# Reviewing a nanobody interface on dephospho-CoA kinase

The target is dephospho-CoA kinase from Bacteroidota, and the binder is a nanobody.

Target sequence: MMKVGITGGIGSGKSTVCRLFARLGVAVYDSDAGAKRLMTEDAELRRRITDRFGAEAYADGTLNRTYLAGRVFSEAQALADLNAIVHPAVRADFAAWAEQQEGDYVILESALLFDAGFDACVDRTVAVLAPEALRIERTCRRDGRTPGEVRLRIAAQTDDDTLSAKADYTLVNILESDLEPAVAELHRIFSHEAHEH

Starting nanobody, the first baseline: QVQLQESGGGLVQAGGSLRLSCAASGSILSKLDTGWYRQAPGKQRELVAVIYGGKPVSADSVKGRFTISRDNAKNTVYLQMDSLRPEDTAVYYCNAELHGYLEVDYWGQGTQVTVSS

Co-folded model of the target and the binder:
């Protein structure tokens, strides 16, 4: 099963791109949703987390996020240790999920595709970009933040030049009507590449 | 359990300088988005500076006057405020955010900065 990673910064419209691929019949795995589900439902992952952080990591069968966050903030190694437990479980879950899917390829959706090393789990990468003015407008509408705050958050992220240099493909999300043909073209490319050896 | 504590506020004359400190626990600074907000009476809270992934950025309203920095060894974030103006009078809050599958954010108690004309 060929695997494609899709990433993008605040307000770029990564989820819009993933929805367009889903309309073409492509299965999409959300890495953050996968992590949250596994931490709650996977018995082995719960055991590993409990072994490292204690039984207080869970309350009434659900993840105690406040407790884990407190450990992460109070111990130098805690975040690294938690990621070392969770990230391999997400990678394994994605691989198993991908084998159950029909079609030529699947998508891994991750805002931290490169930073979390999930790019190693995929055969191709796509960066979703958008002009700053649109990213600000979309984020203000969605989150109720001021334009000034959103601009600061965008300026603090990895810039578009760096992101596009890391990714195999780039999509610029301005108008959905322009985005649909670009997604259809990438769909043809990935479907073709999935049949090559 | 997470404790963000601001210090360094006070009364200063216009044109003066202050350095705010935010003490944080653990290794919070190397992996977290941290920043300074301010809120004047009757106004919305506004973000004035951030340091995300080690990249410092200041808001246009304070650009060239306020600089955020981080000392990972002391687990402390600073806001150096120069050329202070009466309109900089506000309560200043430190904030730290953890994104991804935990998704929490933490706030300090705030420190008052008063700039007299």
């Amino acid at each position: 099963m060929m695997k494609v990673g899709i990433t993008g910064g605040i307000g770029s419209g990564k989820s819009t791109v993933c929805r367009l691929f889903a309309r073409l019949g492509v299965a999409v795995y959300d890495s953050d949703a996968g992590a949250k589900r596994l931490m709650t439902e996977d018995a082995e992952l719960r055991r590993r987390i409990t072994d490292r952080f204690g039984a207080e990591a869970y309350a009434d069968g659900t993840l105690n996020r406040t407790y884990l966050a407190g450990r992460v903030f109070s111990e130098a190694q805690a975040l690294a240790d938690l990621n070392a437990i969770v990230h391999p479980a997400v990678r394994a879950d994605f691989a198993a999920w991908a084998e159950q899917q029909e079609g030529d390829y699947v998508i891994l959706e991750s805002a931290l595709l490169f930073d979390a090393g999930f790019d190693a789990c995929v055969d191709r990468t796509v960066a979703v970009l958008a002009p700053e003015a649109l990213r600000i407008e979309r984020t203000c509408r969605r989150d109720g933040r001021t334009p000034g705050e959103v601009r600061l958050r965008i300026a603090a992220q990895t810039d578009d030049d760096t992101l596009s240099a890391k990714a195999d493909y780039t999509l610029v999300n301005i108008l959905e009507s322009d985005l649909e043909p670009a997604v259809a073209e990438l769909h043809r490319i990935f479907s073709h590449e999935a049949h090559e050896h | 359990q997470v404790q963000l504590q601001e210090s360094g506020g006070g009364l200063v004359q216009a044109g003066g300088s202050l350095r705010l400190s935010c003490a944080a626990s653990g290794s919070i600074l190397s992996k977290l988005d941290t920043g300074w907000y301010r809120q004047a009476p009757g106004k919305q809270r506004e973000l004035v500076a951030v340091i995300y992934g080690g990249k410092p950025v200041s808001a246009d309203s304070v650009k060239g006057r306020f600089t955020i920095s981080r000392d990972n060894a002391k687990n402390t974030v600073y806001l150096q405020m120069d050329s202070l103006r009466p309109e900089d009078t506000a309560v200043y809050y430190c904030n730290a955010e953890l994104h991804g599958y935990l998704e929490v954010d933490y706030w300090g108690q705030g420190t008052q900065v008063t700039v007299s004309s």

The structures and the effect of every change below are computed by a model, not measured at the bench. Residues are numbered sequentially along each chain.

## 1. Gly26Tyr, Lys55Ile, Leu98Met and Tyr106Asn

This mutant changes four binder residues. In the baseline, Gly26 in CDR1 lightly contacts the target's Phe73, Ser74 and Glu75. Lys55 in CDR2 hydrogen-bonds to the backbone of Ala155 and lies against Ala156. In CDR3, Leu98 rests on Leu79, while Tyr106 covers Ala69 and Phe73.

The mutant is a far poorer predicted binder, so the baseline stays. The model finds no placement it trusts, leaving no new contacts to read. Losing the charge at 55 and the aromatic ring at 106 may both hurt, but the four changes cannot be separated.

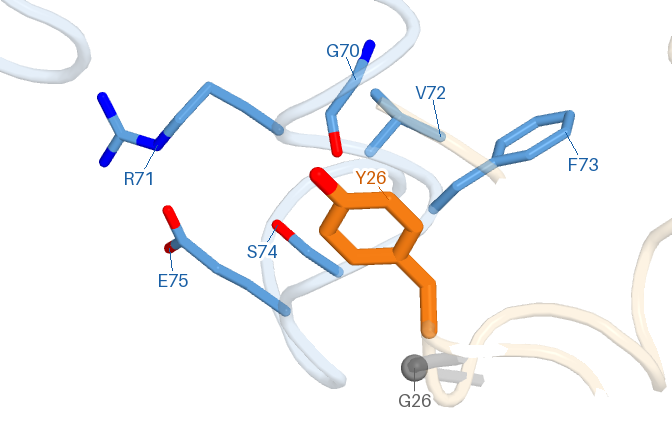
Gly26Tyr laid onto the earlier design's pose, near the target's Gly70, Phe73 and Ser74, with the old side chain gray, the new one orange and the target's residues blue. The close-ups each come from a single predicted structure, whose polar contacts are dashed; the text counts only contacts that most of the models share.

## 2. Tyr52Lys

Tyr52 sits in CDR2, where it hydrogen-bonds to the target's Arg153 and packs against Arg153 and Ala156. This mutant replaces it with lysine.

The change is predicted to be beneficial, and Lys52 joins the baseline. Lys52 keeps only the Ala156 contact. Nearby, the binder's Tyr37 now packs against Glu149 and its Leu47 against Arg153. The contacts do not clearly explain the gain, since a hydrogen bond disappears and a positive charge is added in a region that already holds Arg153.

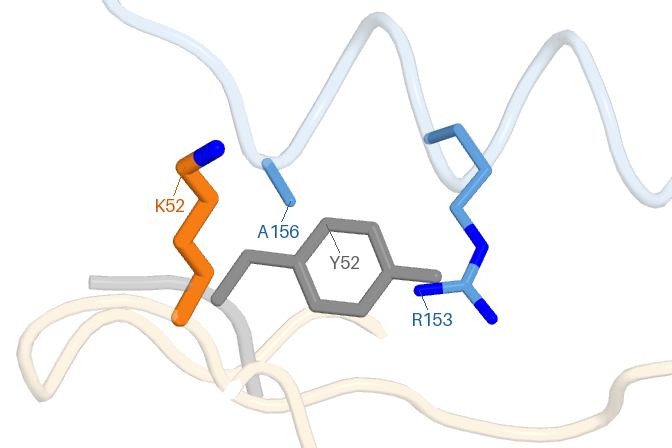
Tyr52Lys beside the target's Arg153 and Ala156.

## 3. Leu29Gly, Val57Ile, Gly100Glu and Val104Glu

Leu29 in CDR1 has no steady contact with the target. Val57 in CDR2 packs against Leu152, Ala155 and Ala156. In CDR3, Gly100 sits at the edge of Asp32 and Leu112, and Val104 covers Ala69. All four change together.

Predicted affinity falls sharply, and the baseline is kept. The binder has no reliable modelled position. A plausible contributor is charge: Glu104 would put a negative group where a nonpolar side chain met alanine, and Glu100 would bring one near Asp32. The set does not show which change matters most.

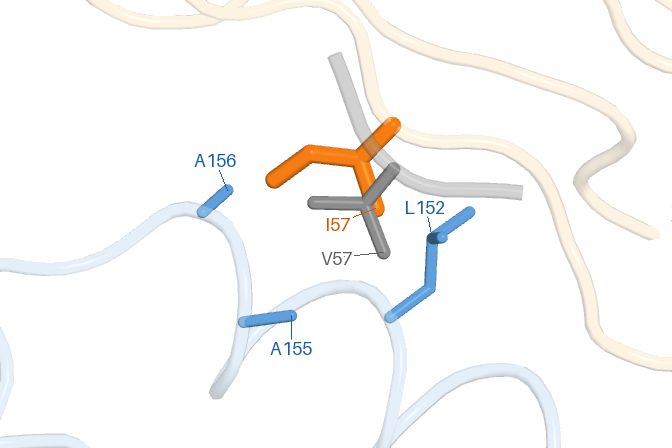
Val57Ile beside the target's Leu152, Ala155 and Ala156.

## 4. Tyr101Gly

Tyr101, in CDR3, reaches a largely nonpolar patch of the target: Ala35, Met39, Leu82 and Val86. It also hydrogen-bonds to the side chain and backbone of Asn83. Here it alone becomes glycine.

The mutant is predicted to bind much more weakly, and Tyr101 remains in the baseline. Gly101 makes only slight contact with Lys36, Met39 and Leu63. Leu98 picks up Ala69 and Val72, and the binder's Asp60 forms a salt bridge with Arg151, yet Tyr37 loses its contacts with Glu149. Glycine has no side chain to fill the space left by the ring, which probably accounts for much of the loss.

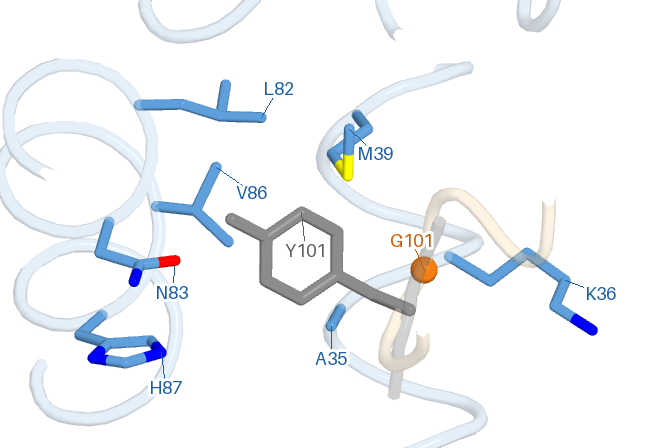
Tyr101Gly among the target's Ala35, Met39, Leu82, Asn83 and Val86.

## 5. Ile28Thr, Val50Asn, Ala59Gly and Asn95Met

Ile28 in CDR1 packs against the target's Val72, Phe73 and Leu79. Val50 and Ala59, both in CDR2, rest on Leu152. Asn95 in CDR3 grazes Arg153. This mutant alters all four.

The combination is predicted to be strongly deleterious and is not carried forward. No dependable interface is modelled. Three of the changes make nonpolar positions more polar or smaller, which probably suits Phe73 and Leu152 less well, though no single change can be blamed.

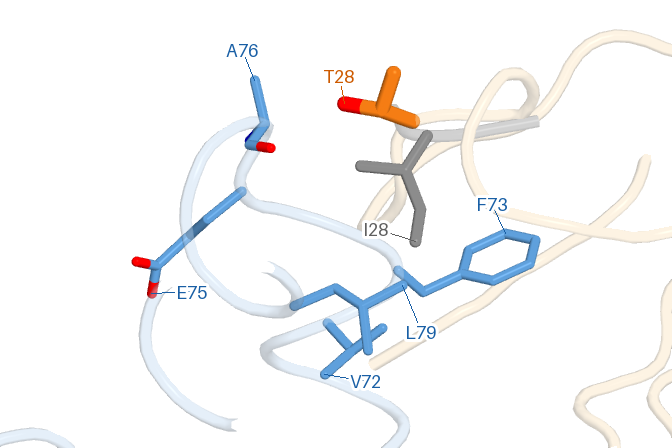
Ile28Thr laid onto the earlier design's pose, near the target's Val72, Phe73 and Leu79.

## 6. Asp33Arg, Val50Met and Tyr101Asn

Asp33 in CDR1 lies at the edge of the target's Arg153, Val50 packs against Leu152, and Tyr101 occupies the patch around Met39 and Leu82 while bonding to Asn83. The mutant changes all three.

It is a far poorer predicted binder, and the baseline does not move. Again the model gives no trustworthy placement. Arg33 would set a positive charge near Arg153, and Asn101 would lack the aromatic ring; either could contribute.

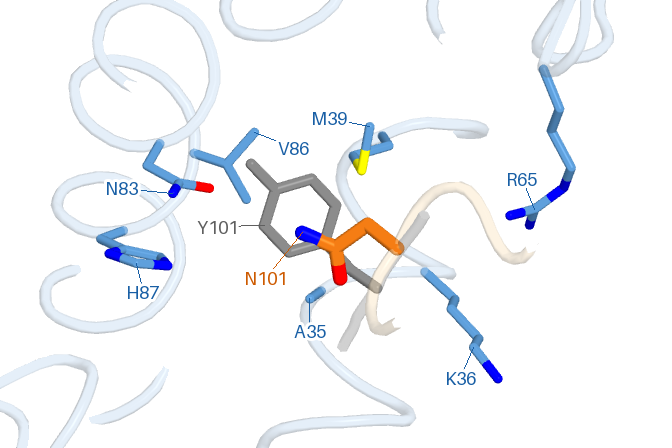
Tyr101Asn among the target's Ala35, Met39, Asn83 and Val86.

## 7. Asp33Ile, Val50Tyr and Tyr101Gln

The same three binder positions change here, to different residues. Their baseline contacts are as before: Asp33 near Arg153, Val50 on Leu152, and Tyr101 against Ala35, Met39, Leu82, Val86 and Asn83.

Predicted affinity again drops by a large margin, so these changes are set aside. The binder's position is unresolved. Gln101 is polar and has no ring, a likely handicap against mostly nonpolar neighbors, but the changes at 33 and 50 may share the cost.

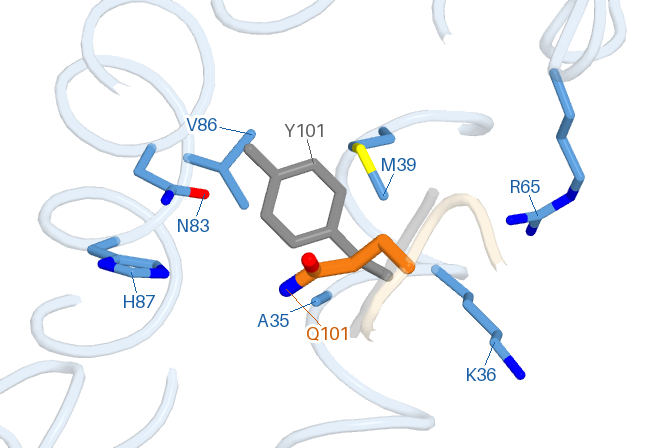
Tyr101Gln among the target's Ala35, Met39, Asn83 and Val86.

## 8. Lys52Leu, Ala59Val, Leu98Ile and Leu102Tyr

Lys52 touches the target's Ala156, and Ala59 touches Leu152. In CDR3, Leu98 meets Leu79, while Leu102 packs against Arg65 and Leu68 and hydrogen-bonds to Arg65 through its own backbone. All four are replaced.

This mutant is predicted to bind much more weakly, leaving the baseline as it was. There is no reliable pose from which to read new contacts. Most of these changes preserve nonpolar character, so polarity alone does not explain the result; the bulkier Tyr102 may fit poorly, but that remains untested on its own.

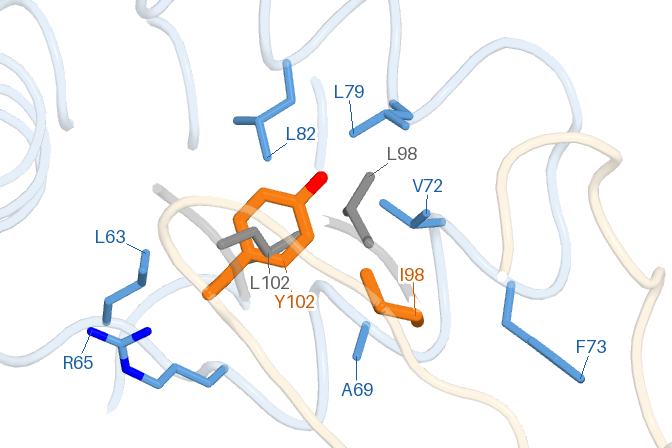
Leu102Tyr and Leu98Ile near the target's Arg65, Ala69, Val72 and Leu79.

## 9. Ser27Asn, Tyr101Thr and Glu103Gly

Ser27 in CDR1 lightly touches the target's Phe73, Ser74 and Ala76. Tyr101 fills its usual patch. Glu103 in CDR3 forms a salt bridge with Lys36 and a backbone hydrogen bond to Arg65, although it also sits close to the like-charged Asp32. The mutant changes all three.

The outcome is strongly deleterious by prediction, and the baseline stands. Thr101 still reaches Lys36 and Met39 and gains a backbone hydrogen bond to Arg65, but Gly103 only grazes Arg65. The lost ring and the lost salt bridge are both likely costs, and this mutant cannot divide them.

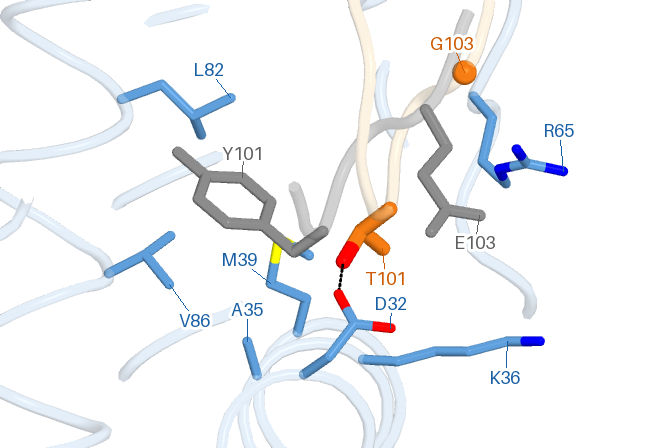
Tyr101Thr and Glu103Gly near the target's Asp32, Lys36, Met39 and Arg65.

## 10. Ser27Thr, Val50Asp and Lys55Phe

Ser27 keeps its light contacts around Phe73, and Val50 its contact with Leu152. Lys55 now hydrogen-bonds to the backbone of both Ala155 and Gln157 and packs against Ala156. This mutant changes the three together.

It is a much poorer predicted binder and is not adopted. The model cannot settle the complex. Asp50 would place a charge against Leu152, and Phe55 cannot replace lysine's side-chain hydrogen bonds; both are reasonable suspects.

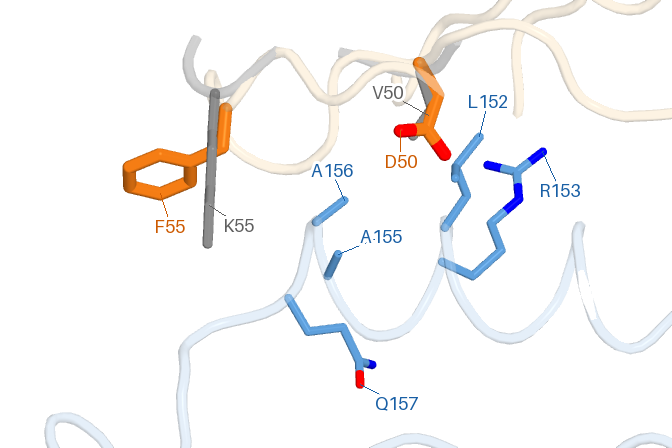
Lys55Phe and Val50Asp laid onto the earlier design's pose, near the target's Leu152, Ala155, Ala156 and Gln157.

## 11. Val50Ile, Val57Ile and Tyr101Asn

Val50 packs against the target's Leu152, Val57 against Leu152, Ala155 and Ala156, and Tyr101 against the Met39 and Leu82 patch. The first two become isoleucine and the third asparagine.

Predicted binding weakens greatly, and the baseline is retained. Both isoleucines keep the contacts of the valines they replace. Asn101 holds only Met39 from the old patch, plus a backbone hydrogen bond to Arg65. The visible loss is therefore centered on 101, which suggests, without proving, that the missing ring matters most.

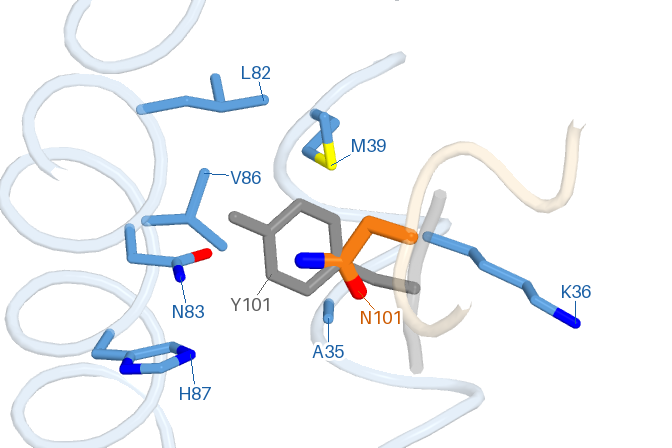
Tyr101Asn among the target's Ala35, Met39, Leu82, Asn83 and Val86.

## 12. Lys55Tyr

Lys55 is tested alone. In the baseline it hydrogen-bonds to the backbone of the target's Ala155 and Gln157 and lies against Ala156.

The tyrosine mutant is a poorer predicted binder, so Lys55 stays. Tyr55 just grazes Ala156 and makes neither hydrogen bond. Losing those polar contacts is the likeliest reason.

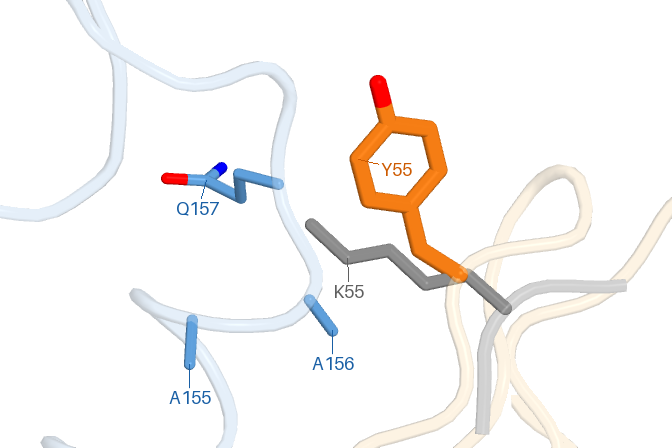
Lys55Tyr beside the target's Ala155, Ala156 and Gln157.

## 13. Asp33Arg

Asp33 sits at the edge of the target's Arg153. This mutant makes the arginine change by itself.

It is predicted to be deleterious, and Asp33 remains in the baseline. Arg33 brings its positive charge close to that of Arg153, and nearby contacts from Leu47, Lys52 and Val57 are lost. Repulsion between like charges is a likely cause.

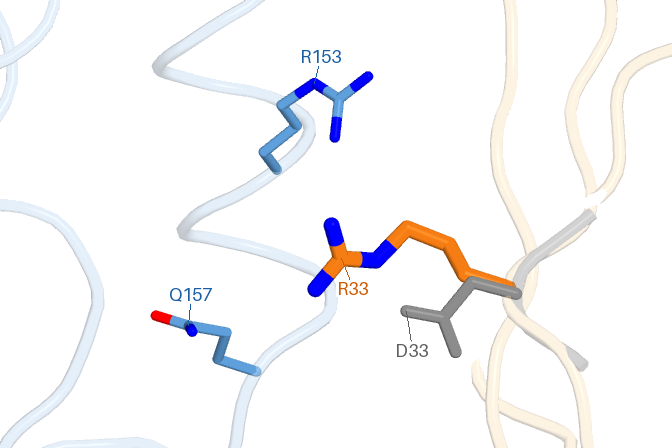
Asp33Arg near the target's Arg153 and Gln157.

## 14. Leu32Tyr, Lys55Arg and Tyr106Val

Leu32 in CDR1 packs against the target's Phe73. Lys55 bonds to the backbone of Ala155 and Gln157, and Tyr106 bonds to the backbone of Ala69 and Gly70 while covering Ala69 and Phe73. The mutant changes all three.

It is a better predicted binder, and all three changes enter the baseline. Tyr32 keeps Phe73 and adds Leu79. Arg55 retains its positive charge and the Ala155 bond but drops Gln157, while Val106 keeps only Phe73. Ser27 and Ala96 now also meet Phe73. Fuller cover of Phe73 may help, but the share owed to each change is unknown.

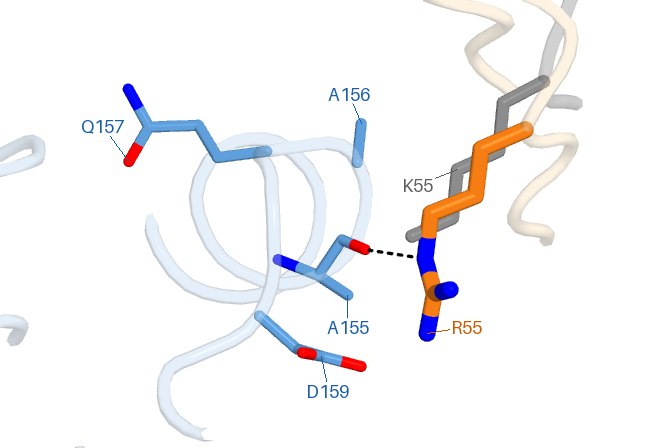
Lys55Arg near the target's Ala155, Ala156 and Gln157.

## 15. Ile28Val, Asp33Glu, Val57Pro and Ser58Tyr

In the updated baseline, Ile28 packs against the target's Ala76, Asp33 remains at the edge of Arg153, Val57 covers Leu152, Ala155 and Ala156, and Ser58 in CDR2 grazes Leu152. All four change.

The mutant is predicted to bind more tightly, and its four changes are carried forward. Glu33 forms a salt bridge with Arg153. Val28 and Pro57 preserve the earlier contacts, and Tyr58 still only grazes Leu152. Arg55, however, loses its contacts with Ala155 and Ala156. The new pairing of opposite charges is a plausible source of the gain, though the change at 33 is not isolated.

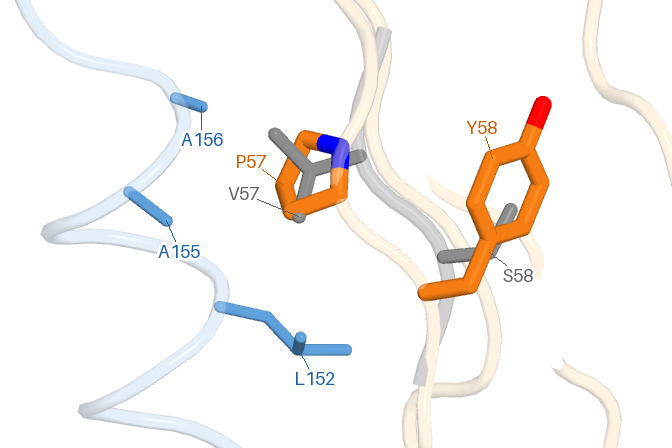
Val57Pro and Ser58Tyr near the target's Leu152, Ala155 and Ala156.

## The resulting design

The last mutant is the best predicted binder of the series, and by a large margin over the starting nanobody.

Final nanobody: QVQLQESGGGLVQAGGSLRLSCAASGSVLSKYETGWYRQAPGKQRELVAVIKGGRPPYADSVKGRFTISRDNAKNTVYLQMDSLRPEDTAVYYCNAELHGYLEVDVWGQGTQVTVSS

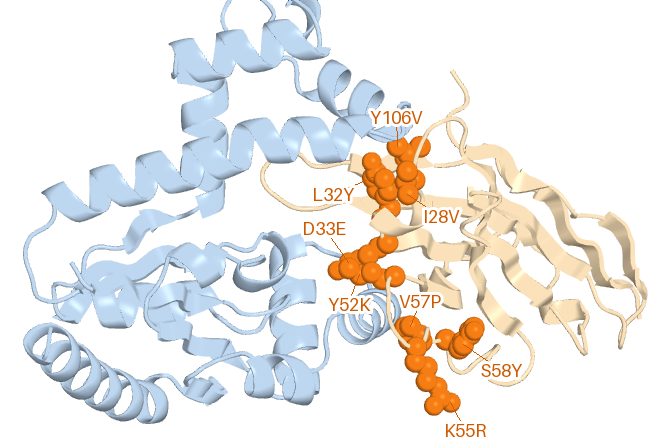
The whole final complex, with the target pale blue, the binder pale orange and the side chains that differ from the start shown as orange spheres.

## What this target wants from a binder

The predictions favor a large aromatic side chain at binder position 101, against the target's Ala35, Met39, Leu82 and Val86 and within reach of Asn83. Glycine there is strongly unfavorable on its own; asparagine, glutamine and threonine appear only in mutants that also fare badly.

Around the target's Phe73, they favor a mainly nonpolar or aromatic surface. Tyr32 and Val106 belong to an improved combination, so a ring at 106 is not essential in that setting.

Near Arg153, a negative charge at 33 looks suitable and a positive one is best avoided: arginine there is unfavorable alone, while glutamate arrives in a successful group. The binder's Glu97 also pairs with Arg153 in the final model. Yet Lys52 is favorable by itself, so charge is not a rule for every nearby position.

At 55, lysine is predicted to be better than tyrosine, and arginine is accepted within a better group. At 57, compact nonpolar residues maintain contact with Leu152, Ala155 and Ala156, and proline is compatible with improvement. Replacements at 50 and 98 occur only in unsuccessful groups, so keeping Val50 and Leu98 is the cautious choice, not a proven requirement.